# Side-chain swaps in an antibody Fv against a PIN domain-containing protein

The target was a bacterial PIN domain-containing protein.

Target sequence: MRRDRYLFDTHALIFWSNKLSVSAEFITFFDEQDRQGTLFVSSISFWEIAFLVQKKRLDLTDVHAWKNELFHHTNLHLIDPSASDMIDSTMLPPHHQDPFDRLLITQANRNGLILVTRDLEIQKYEVARIWL

Starting Fv, numbered sequentially along each chain: VH: QVQLVQSGAEVKKPGSSVKVSCKASGGSISFYAIHWVRQAPGQGLEWIGRINLFLNIDNYNQKFKGRATITADKSTSTAYMELSSLRSEDTAVYYCARDIGIGPSPIAYWGQGTLVTVSS VL: QIQLTQSPSSLSASVGDRVTITCSASSSIHVVYWYQQKPGKAPKAWIYYTNKLESGVPSRFSGSGSGTDYTLTISSLQPEDFATYYCQQLSNDLFTFGGGTKVEIK

Folding the sequences together gives this model.
């Protein structure tokens, strides 16, 4: 049986990496998944983080430096969406309007990943998901 | 390698305020959290609070709410802790400490400490 | 706020002794962290996630526990283990330290 593998949504990545607004169980579990090499992040999440900085929703002076620091201290696997992922994300049922979240759902399903999310609208999709 | 260097020892009168600085070298503080922890003579460690500069959020131990203020200047990579209405029981070594956000321990790197003495 | 109570507050033991330090939480918590502090020095991270050793920590150290009761154990005390040990927890974005346990070599 294959070990479960996980894809962070953007907010899960932010809260996990800052040890903020998540339980100690969440932190402990996903730190262990990182050590085992079963934790994934999409390049889409860095695009969203860059927008949040541009909009002053995050106070981060250098997103590239933060990205480099993140990967230096973790075993996170980076995945990029394919053209097929982008196309197929437009074909999802219209429960959720955010194109970034729709791409993450598509990537999670295509790669057999469990999406780590607190977003209740994602419950309406056929996607494996978790929040501890 | 990141190092945290704190300002020097201070002697204060009761009722006054103190502001301790903590300068990070070897890197930016803009994507880390900075904690302040104190230790009274012969006593244990007491968490005062932290500032998370990535999210621009600060949290405080309720004991210090209203008296402690944690700030930072990203351009100089320096964090500050100000404690007002000082009392003799505030005499302690004050440490700044940094987590790396994603490392194994939430409070991993410590400054050298700053002795603050409150005496009449 | 969760309070952590360490016991004993101090102990004396001989080189080679097995030493056990306890940390009790006022309500259930998920994990604890342990720090070692030597006189005149800042604390060092020692054990994380209850039972995992920081890099460079000797294998004679171990941690265990769950719920409200946690322990740090030194299987065979060495002279360099003279220090004060603190437990710490994180809950609801708030950090709490235990009162510390001073380990003295007899």

All structures and outcomes here were computed, and none was measured.

## Heavy-chain L55K

L55K replaced heavy-chain Leu55, which lay against the target's Ile14 and Leu20. With this swap, predicted affinity fell sharply below that of the starting design, which remained the baseline. The variant could not be placed reliably on the target, possibly because a charged amine is costly to bury among aliphatic side chains.

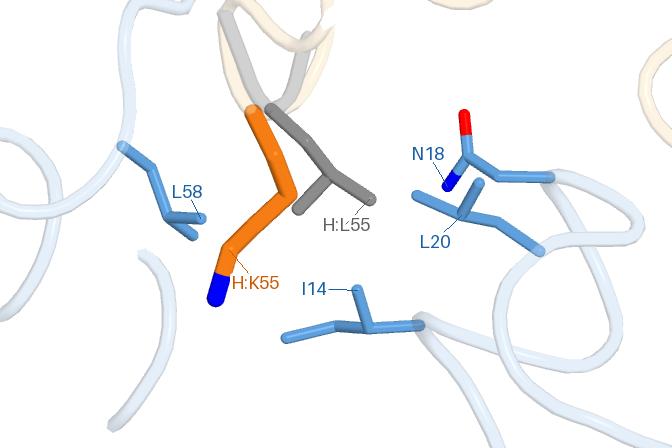
Heavy-chain L55K overlaid on the baseline pose, with the old side chain in gray, the new one in orange, and target Ile14, Asn18, Leu20 and Leu58 in blue. In every panel, a dashed line is a polar contact in that particular model; the text follows the consensus of the predictions, so the two can differ.

## Heavy-chain A33P/F54M

Heavy-chain Ala33 had no steady contact, while Phe54 met the target's Ile14, Asn18, Leu60 and Trp66. In the predictions, A33P/F54M helped binding greatly, and the variant became the baseline.

Met54 kept a backbone hydrogen bond to target Asp59 and traded Asn18 for Leu58, while Pro33 grazed Asn18. Flexible methionine may have fitted this hydrophobic patch better, and proline may have steadied its loop, but their contributions could not be separated.

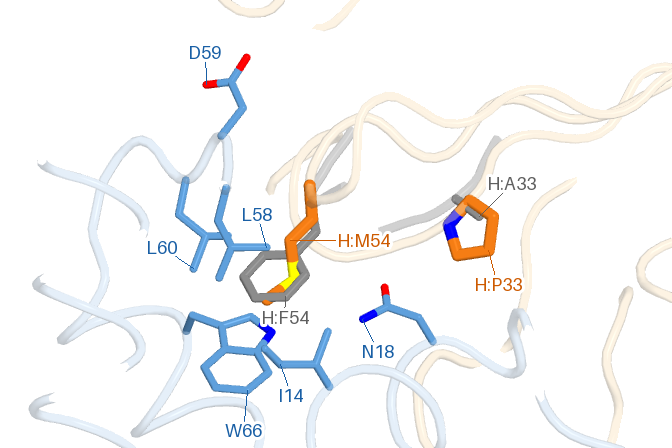
Heavy-chain A33P/F54M with target Ile14, Asn18, Leu58, Asp59, Leu60 and Trp66.

## Heavy-chain D58E/light-chain H30F

Heavy-chain Asp58 had no steady partner. Light-chain His30 rested on the target's Ala24, Glu25 and Thr28 and hydrogen-bonded to the threonine. Incorporating D58E/H30F was predicted to boost affinity, and both swaps joined the baseline.

Phe30 covered the same helical residues without the hydrogen bond, and Glu58 made no lasting contact. Nonpolar packing by the phenyl ring was the likelier cause, although neither swap was tested alone.

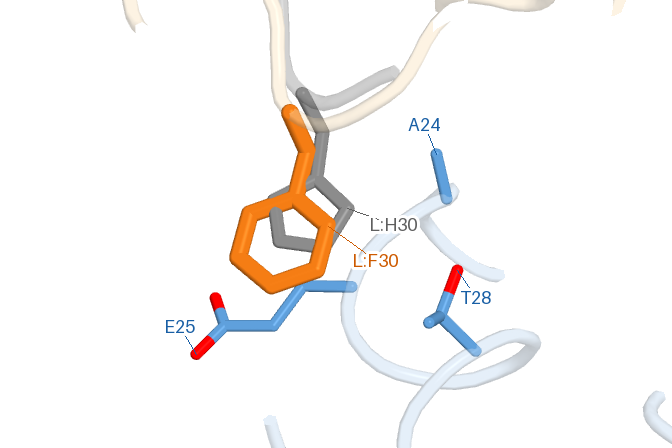
Light-chain H30F with target Ala24, Glu25 and Thr28.

## Heavy-chain G101S

Heavy-chain Gly101 hydrogen-bonded through its backbone to target Lys19. Swapping in G101S left the Fv about as good a binder in the model, and the baseline kept glycine. Serine preserved the bond, presumably because it required no particular side chain.

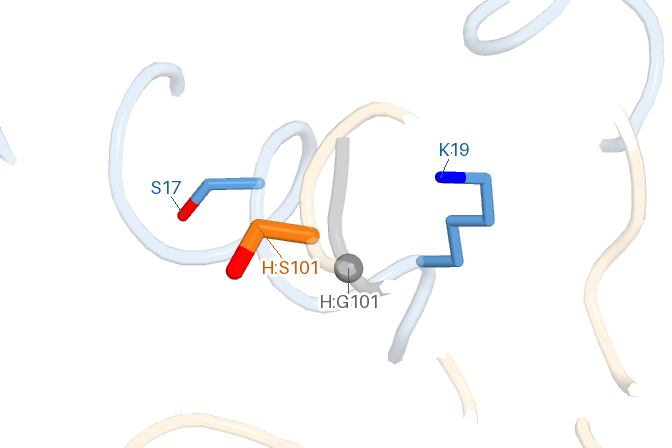
Heavy-chain G101S with target Ser17 and Lys19.

## Heavy-chain F31W/I57V

Heavy-chain Phe31 sat against the target's Leu60, Ala65, Trp66 and Glu69, and heavy-chain Ile57 against Leu20. The computed verdict on F31W/I57V was a probable impairment, so the baseline stood.

Trp31 lost the Leu60 contact, Val57 still reached Leu20, and heavy-chain Met54 parted from target Ile14. The larger ring may have shifted the fit, or the shorter valine may have buried less surface.

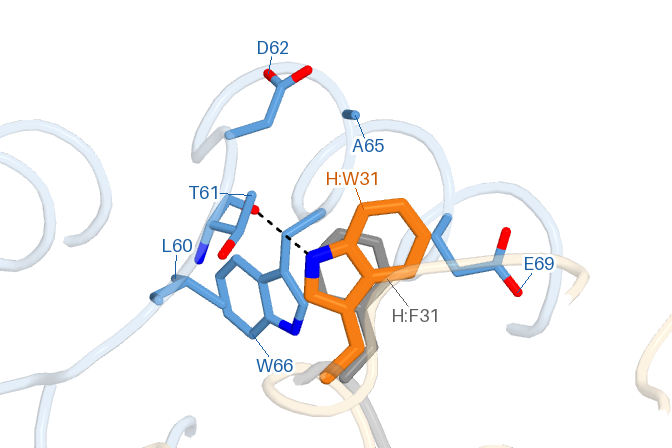
Heavy-chain F31W with target Leu60, Ala65, Trp66 and Glu69.

## Heavy-chain M54W/light-chain V31T

Heavy-chain Met54 touched the target's Ile14, Leu58, Leu60 and Trp66, whereas light-chain Val31 only brushed Ala24 and Thr28. With M54W/V31T, predicted affinity fell, and neither swap was kept.

Trp54 retained methionine's partners and added a hydrogen bond to target Asn18, but neighbouring heavy-chain Leu55 lost the target's Phe15, Leu20 and Leu58. The bulky indole seemed to gain contacts at its neighbour's expense.

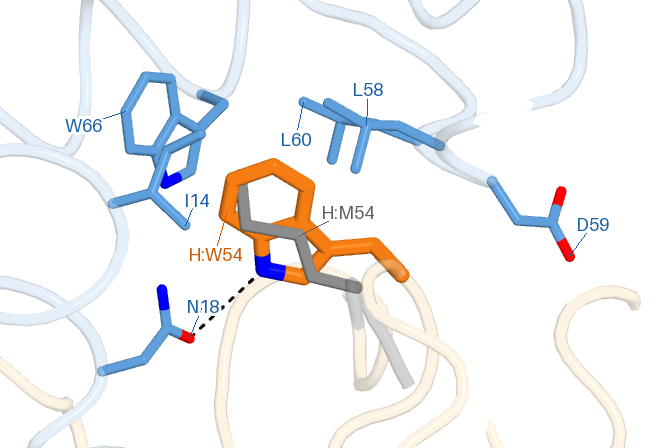
Heavy-chain M54W with target Ile14, Asn18, Leu58, Leu60 and Trp66.

## Heavy-chain F31M/light-chain D93L

Heavy-chain Phe31 spanned target Leu60 and the helix bearing Trp66. Light-chain Asp93 touched target Leu20 and hydrogen-bonded to the backbone of Ser21. When modelled, F31M/D93L hurt binding severely, and the baseline was unchanged.

No dependable pose emerged. Removing an aromatic ring and a hydrogen-bond acceptor may have loosened two separate parts of the interface at once.

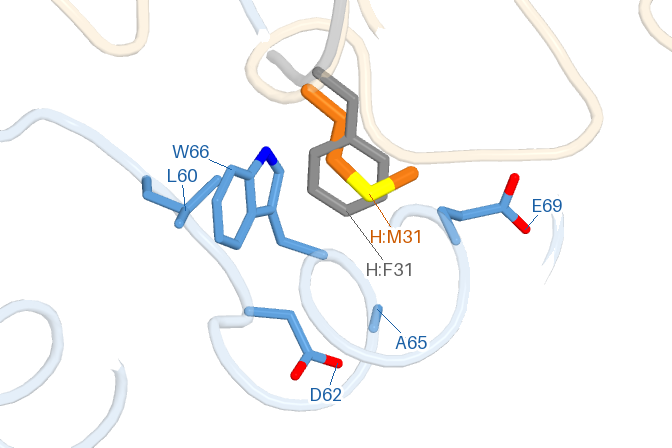
Heavy-chain F31M with target Leu60, Ala65, Trp66 and Glu69.

## Heavy-chain M54W/D99Y

Heavy-chain Met54 occupied the patch around target Leu60 and Trp66, and heavy-chain Asp99 lay just within reach of Lys19. Incorporating M54W/D99Y was predicted to reduce affinity greatly, so the variant was set aside.

Trp54 again bonded to target Asn18, and heavy-chain Leu55 again lost target Leu58. Tyr99 leaned on Lys19 but offered it no negative charge, which may have compounded the crowding from tryptophan.

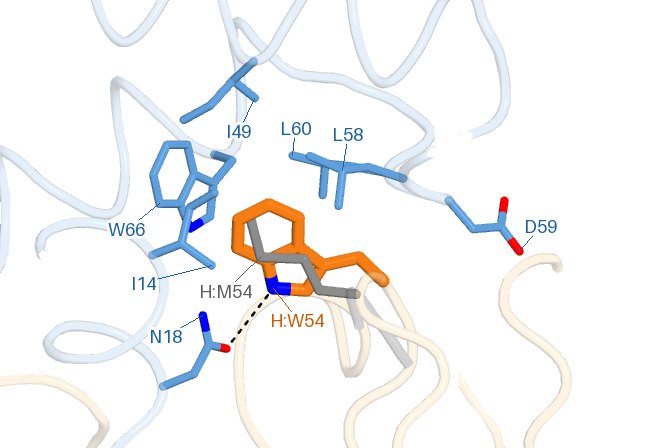
Heavy-chain M54W with target Ile14, Asn18, Ile49, Leu58, Asp59, Leu60 and Trp66.

## Heavy-chain R50Y/P104S

Heavy-chain Arg50 hydrogen-bonded to the backbone of target Lys19, and heavy-chain Pro104 skimmed target Asp31. Swapping in R50Y/P104S gave a weaker predicted binder, and the baseline held.

Tyr50 gave up that bond and settled on target Leu20, which heavy-chain Leu55 and Ile57 no longer touched. A new bond from the Ser104 backbone to Lys19 apparently did not cover these losses.

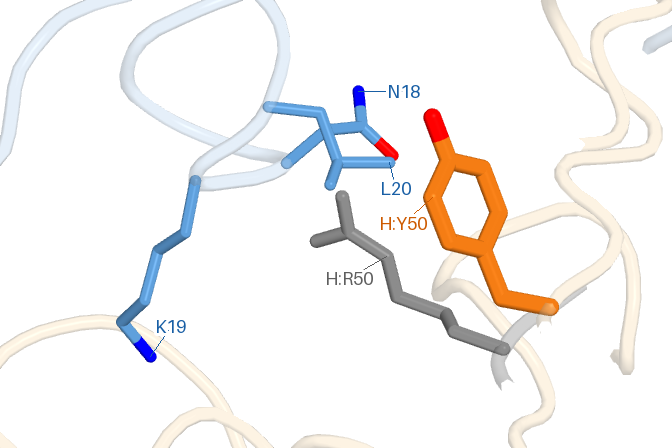
Heavy-chain R50Y with target Asn18, Lys19 and Leu20.

## Heavy-chain N52V

Heavy-chain Asn52 formed a hydrogen bond with target Asn18. N52V was computed to be a probable improvement and entered the baseline.

Val52 nestled against the target's Asn18 and Leu20. Heavy-chain Ser28 and Ser30 gained hydrogen bonds to target Thr61, although Met54 lost target Ile14 and Leu58. Because this swap came alone, it suggested that compact nonpolar packing was worth more here than the original hydrogen bond.

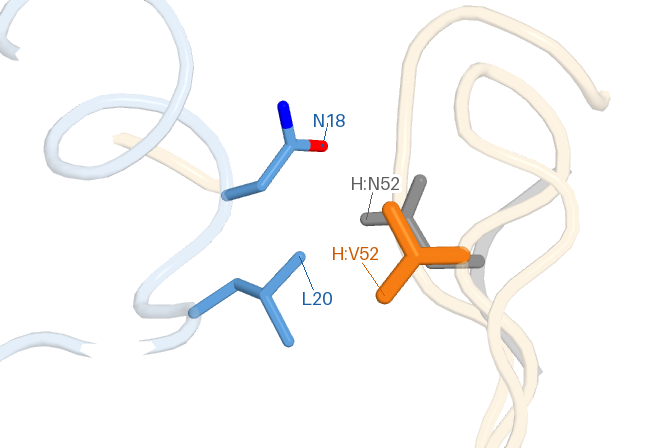
Heavy-chain N52V with target Asn18 and Leu20.

## Heavy-chain G101S/light-chain F30Y

Heavy-chain Gly101 now only skirted the target from Trp16 to Lys19, while light-chain Phe30 covered Ala24, Glu25 and Thr28. With G101S/F30Y, predicted affinity stayed about where it was, and the baseline was retained.

Tyr30 kept the same partners and Ser101 scarcely met Lys19, so neither added hydroxyl appeared to find a useful role.

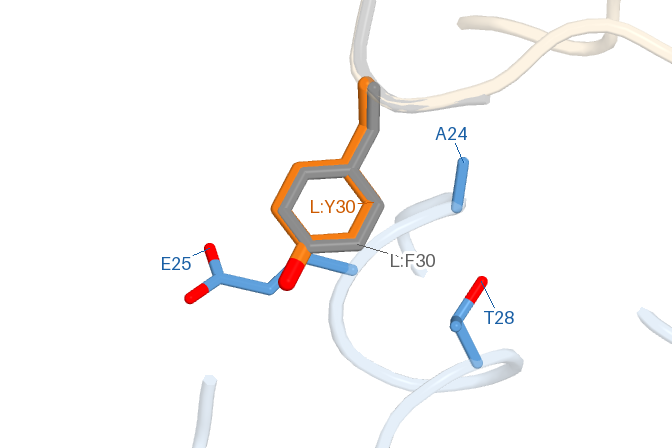
Light-chain F30Y with target Ala24, Glu25 and Thr28.

## Heavy-chain G103I/light-chain D93G

Heavy-chain Gly103 lightly touched the target's Lys19 and Asp31, and light-chain Asp93 bonded to the backbone of target Ser21. In the calculation, G103I/D93G hurt binding badly and was dropped.

The pose was too uncertain for contacts to explain the result. Isoleucine may have crowded or strained its loop, while glycine at light-chain position 93 could not supply aspartate's side-chain bond.

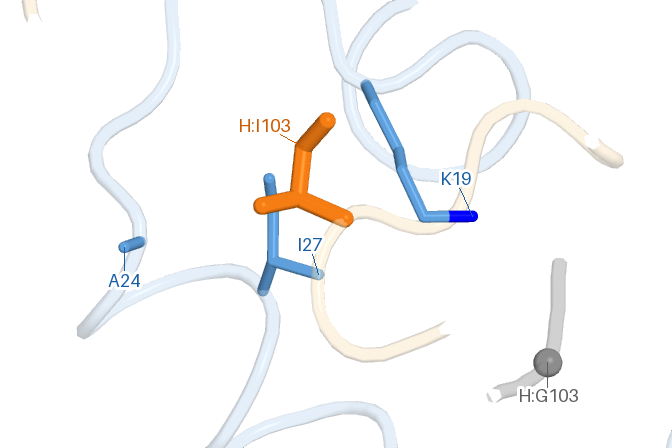
Heavy-chain G103I overlaid on the baseline pose, with target Lys19, Ala24 and Ile27.

## Heavy-chain V52Y/N59L

Heavy-chain Val52 rested on target Asn18 and Leu20, and heavy-chain Asn59 just reached Leu20. Incorporating V52Y/N59L was expected to reduce affinity steeply, and the baseline stood.

Tyr52 hydrogen-bonded to the target backbone at Asn18 and Lys19, and Leu59 remained peripheral. However, heavy-chain Ser28 and Ser30 lost their bonds to target Thr61, suggesting that the large ring disturbed the seating of the adjacent loop.

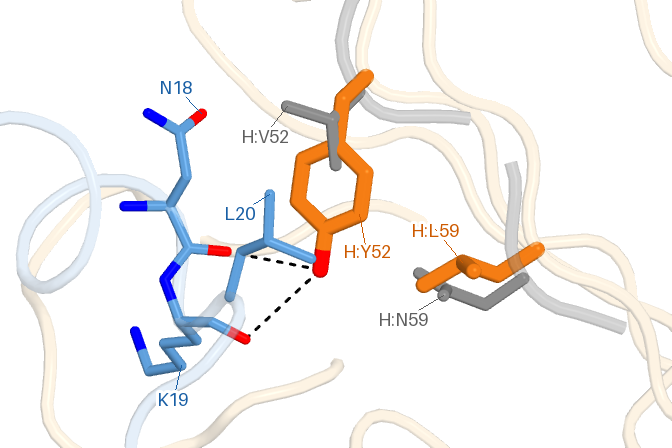
Heavy-chain V52Y/N59L with target Asn18, Lys19 and Leu20.

## Heavy-chain F31S/P33A

Heavy-chain Phe31 contacted the target's Leu60, Ala65, Trp66 and Glu69, and heavy-chain Pro33 lay against Asn18. Swapping in F31S/P33A left the Fv a weaker binder in the model, and neither swap was adopted.

Ser31 only grazed Trp66 and Glu69, and Ala33 had no steady contact. Both smaller side chains probably gave up useful packing.

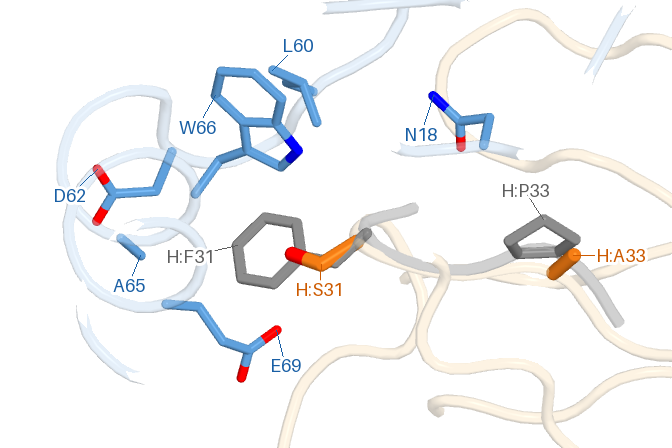
Heavy-chain F31S/P33A with target Asn18, Leu60, Ala65, Trp66 and Glu69.

## What the target wants from a binder

The best design carried heavy-chain A33P/N52V/F54M/D58E and light-chain H30F. It had a confidently modelled interface and was predicted to bind far better than the start.

Final sequence: VH: QVQLVQSGAEVKKPGSSVKVSCKASGGSISFYPIHWVRQAPGQGLEWIGRIVLMLNIENYNQKFKGRATITADKSTSTAYMELSSLRSEDTAVYYCARDIGIGPSPIAYWGQGTLVTVSS VL: QIQLTQSPSSLSASVGDRVTITCSASSSIFVVYWYQQKPGKAPKAWIYYTNKLESGVPSRFSGSGSGTDYTLTISSLQPEDFATYYCQQLSNDLFTFGGGTKVEIK

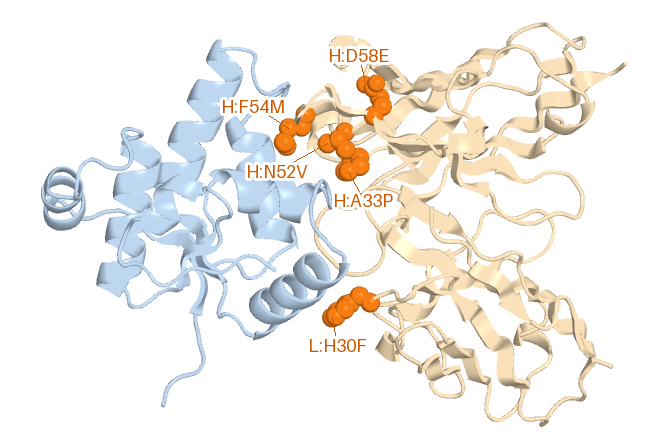
The whole final complex, with the target in pale blue, the binder in pale orange and side chains that differ from the start as orange spheres.

The predictions favored a hydrophobic heavy-chain surface with closely matched side-chain sizes. Aromatic Phe31 and flexible Met54 covered target Leu60 and Trp66, while aliphatic Leu55 met target Ile14, Phe15 and Leu58. Compact Pro33 and Val52, together with Ile57, lined the target's Asn18 to Leu20 stretch, and Ile102 reached target Trp16 and Leu70. At light-chain position 30, phenylalanine and tyrosine appeared to serve about equally.

The favored design also kept polar contacts around this packing. Heavy-chain Ser28 and Ser30 bonded to target Thr61, Tyr32 to Glu69, and Arg50 to the target backbone, while heavy-chain Lys74 and Asp99 formed salt bridges with target Asp59 and Lys19. Light-chain Tyr49 and Asp93 bonded to target Asp31 and Ser21, respectively.

The predictions argued most directly against lysine at heavy-chain position 55. On the weaker evidence of paired swaps, they also disfavored large rings at heavy-chain positions 52 and 54, and the replacement of heavy-chain Phe31, Arg50, Asp99 or Gly103, or of light-chain Asp93. An extra hydrogen bond did not appear to repay bulk that displaced neighbouring contacts.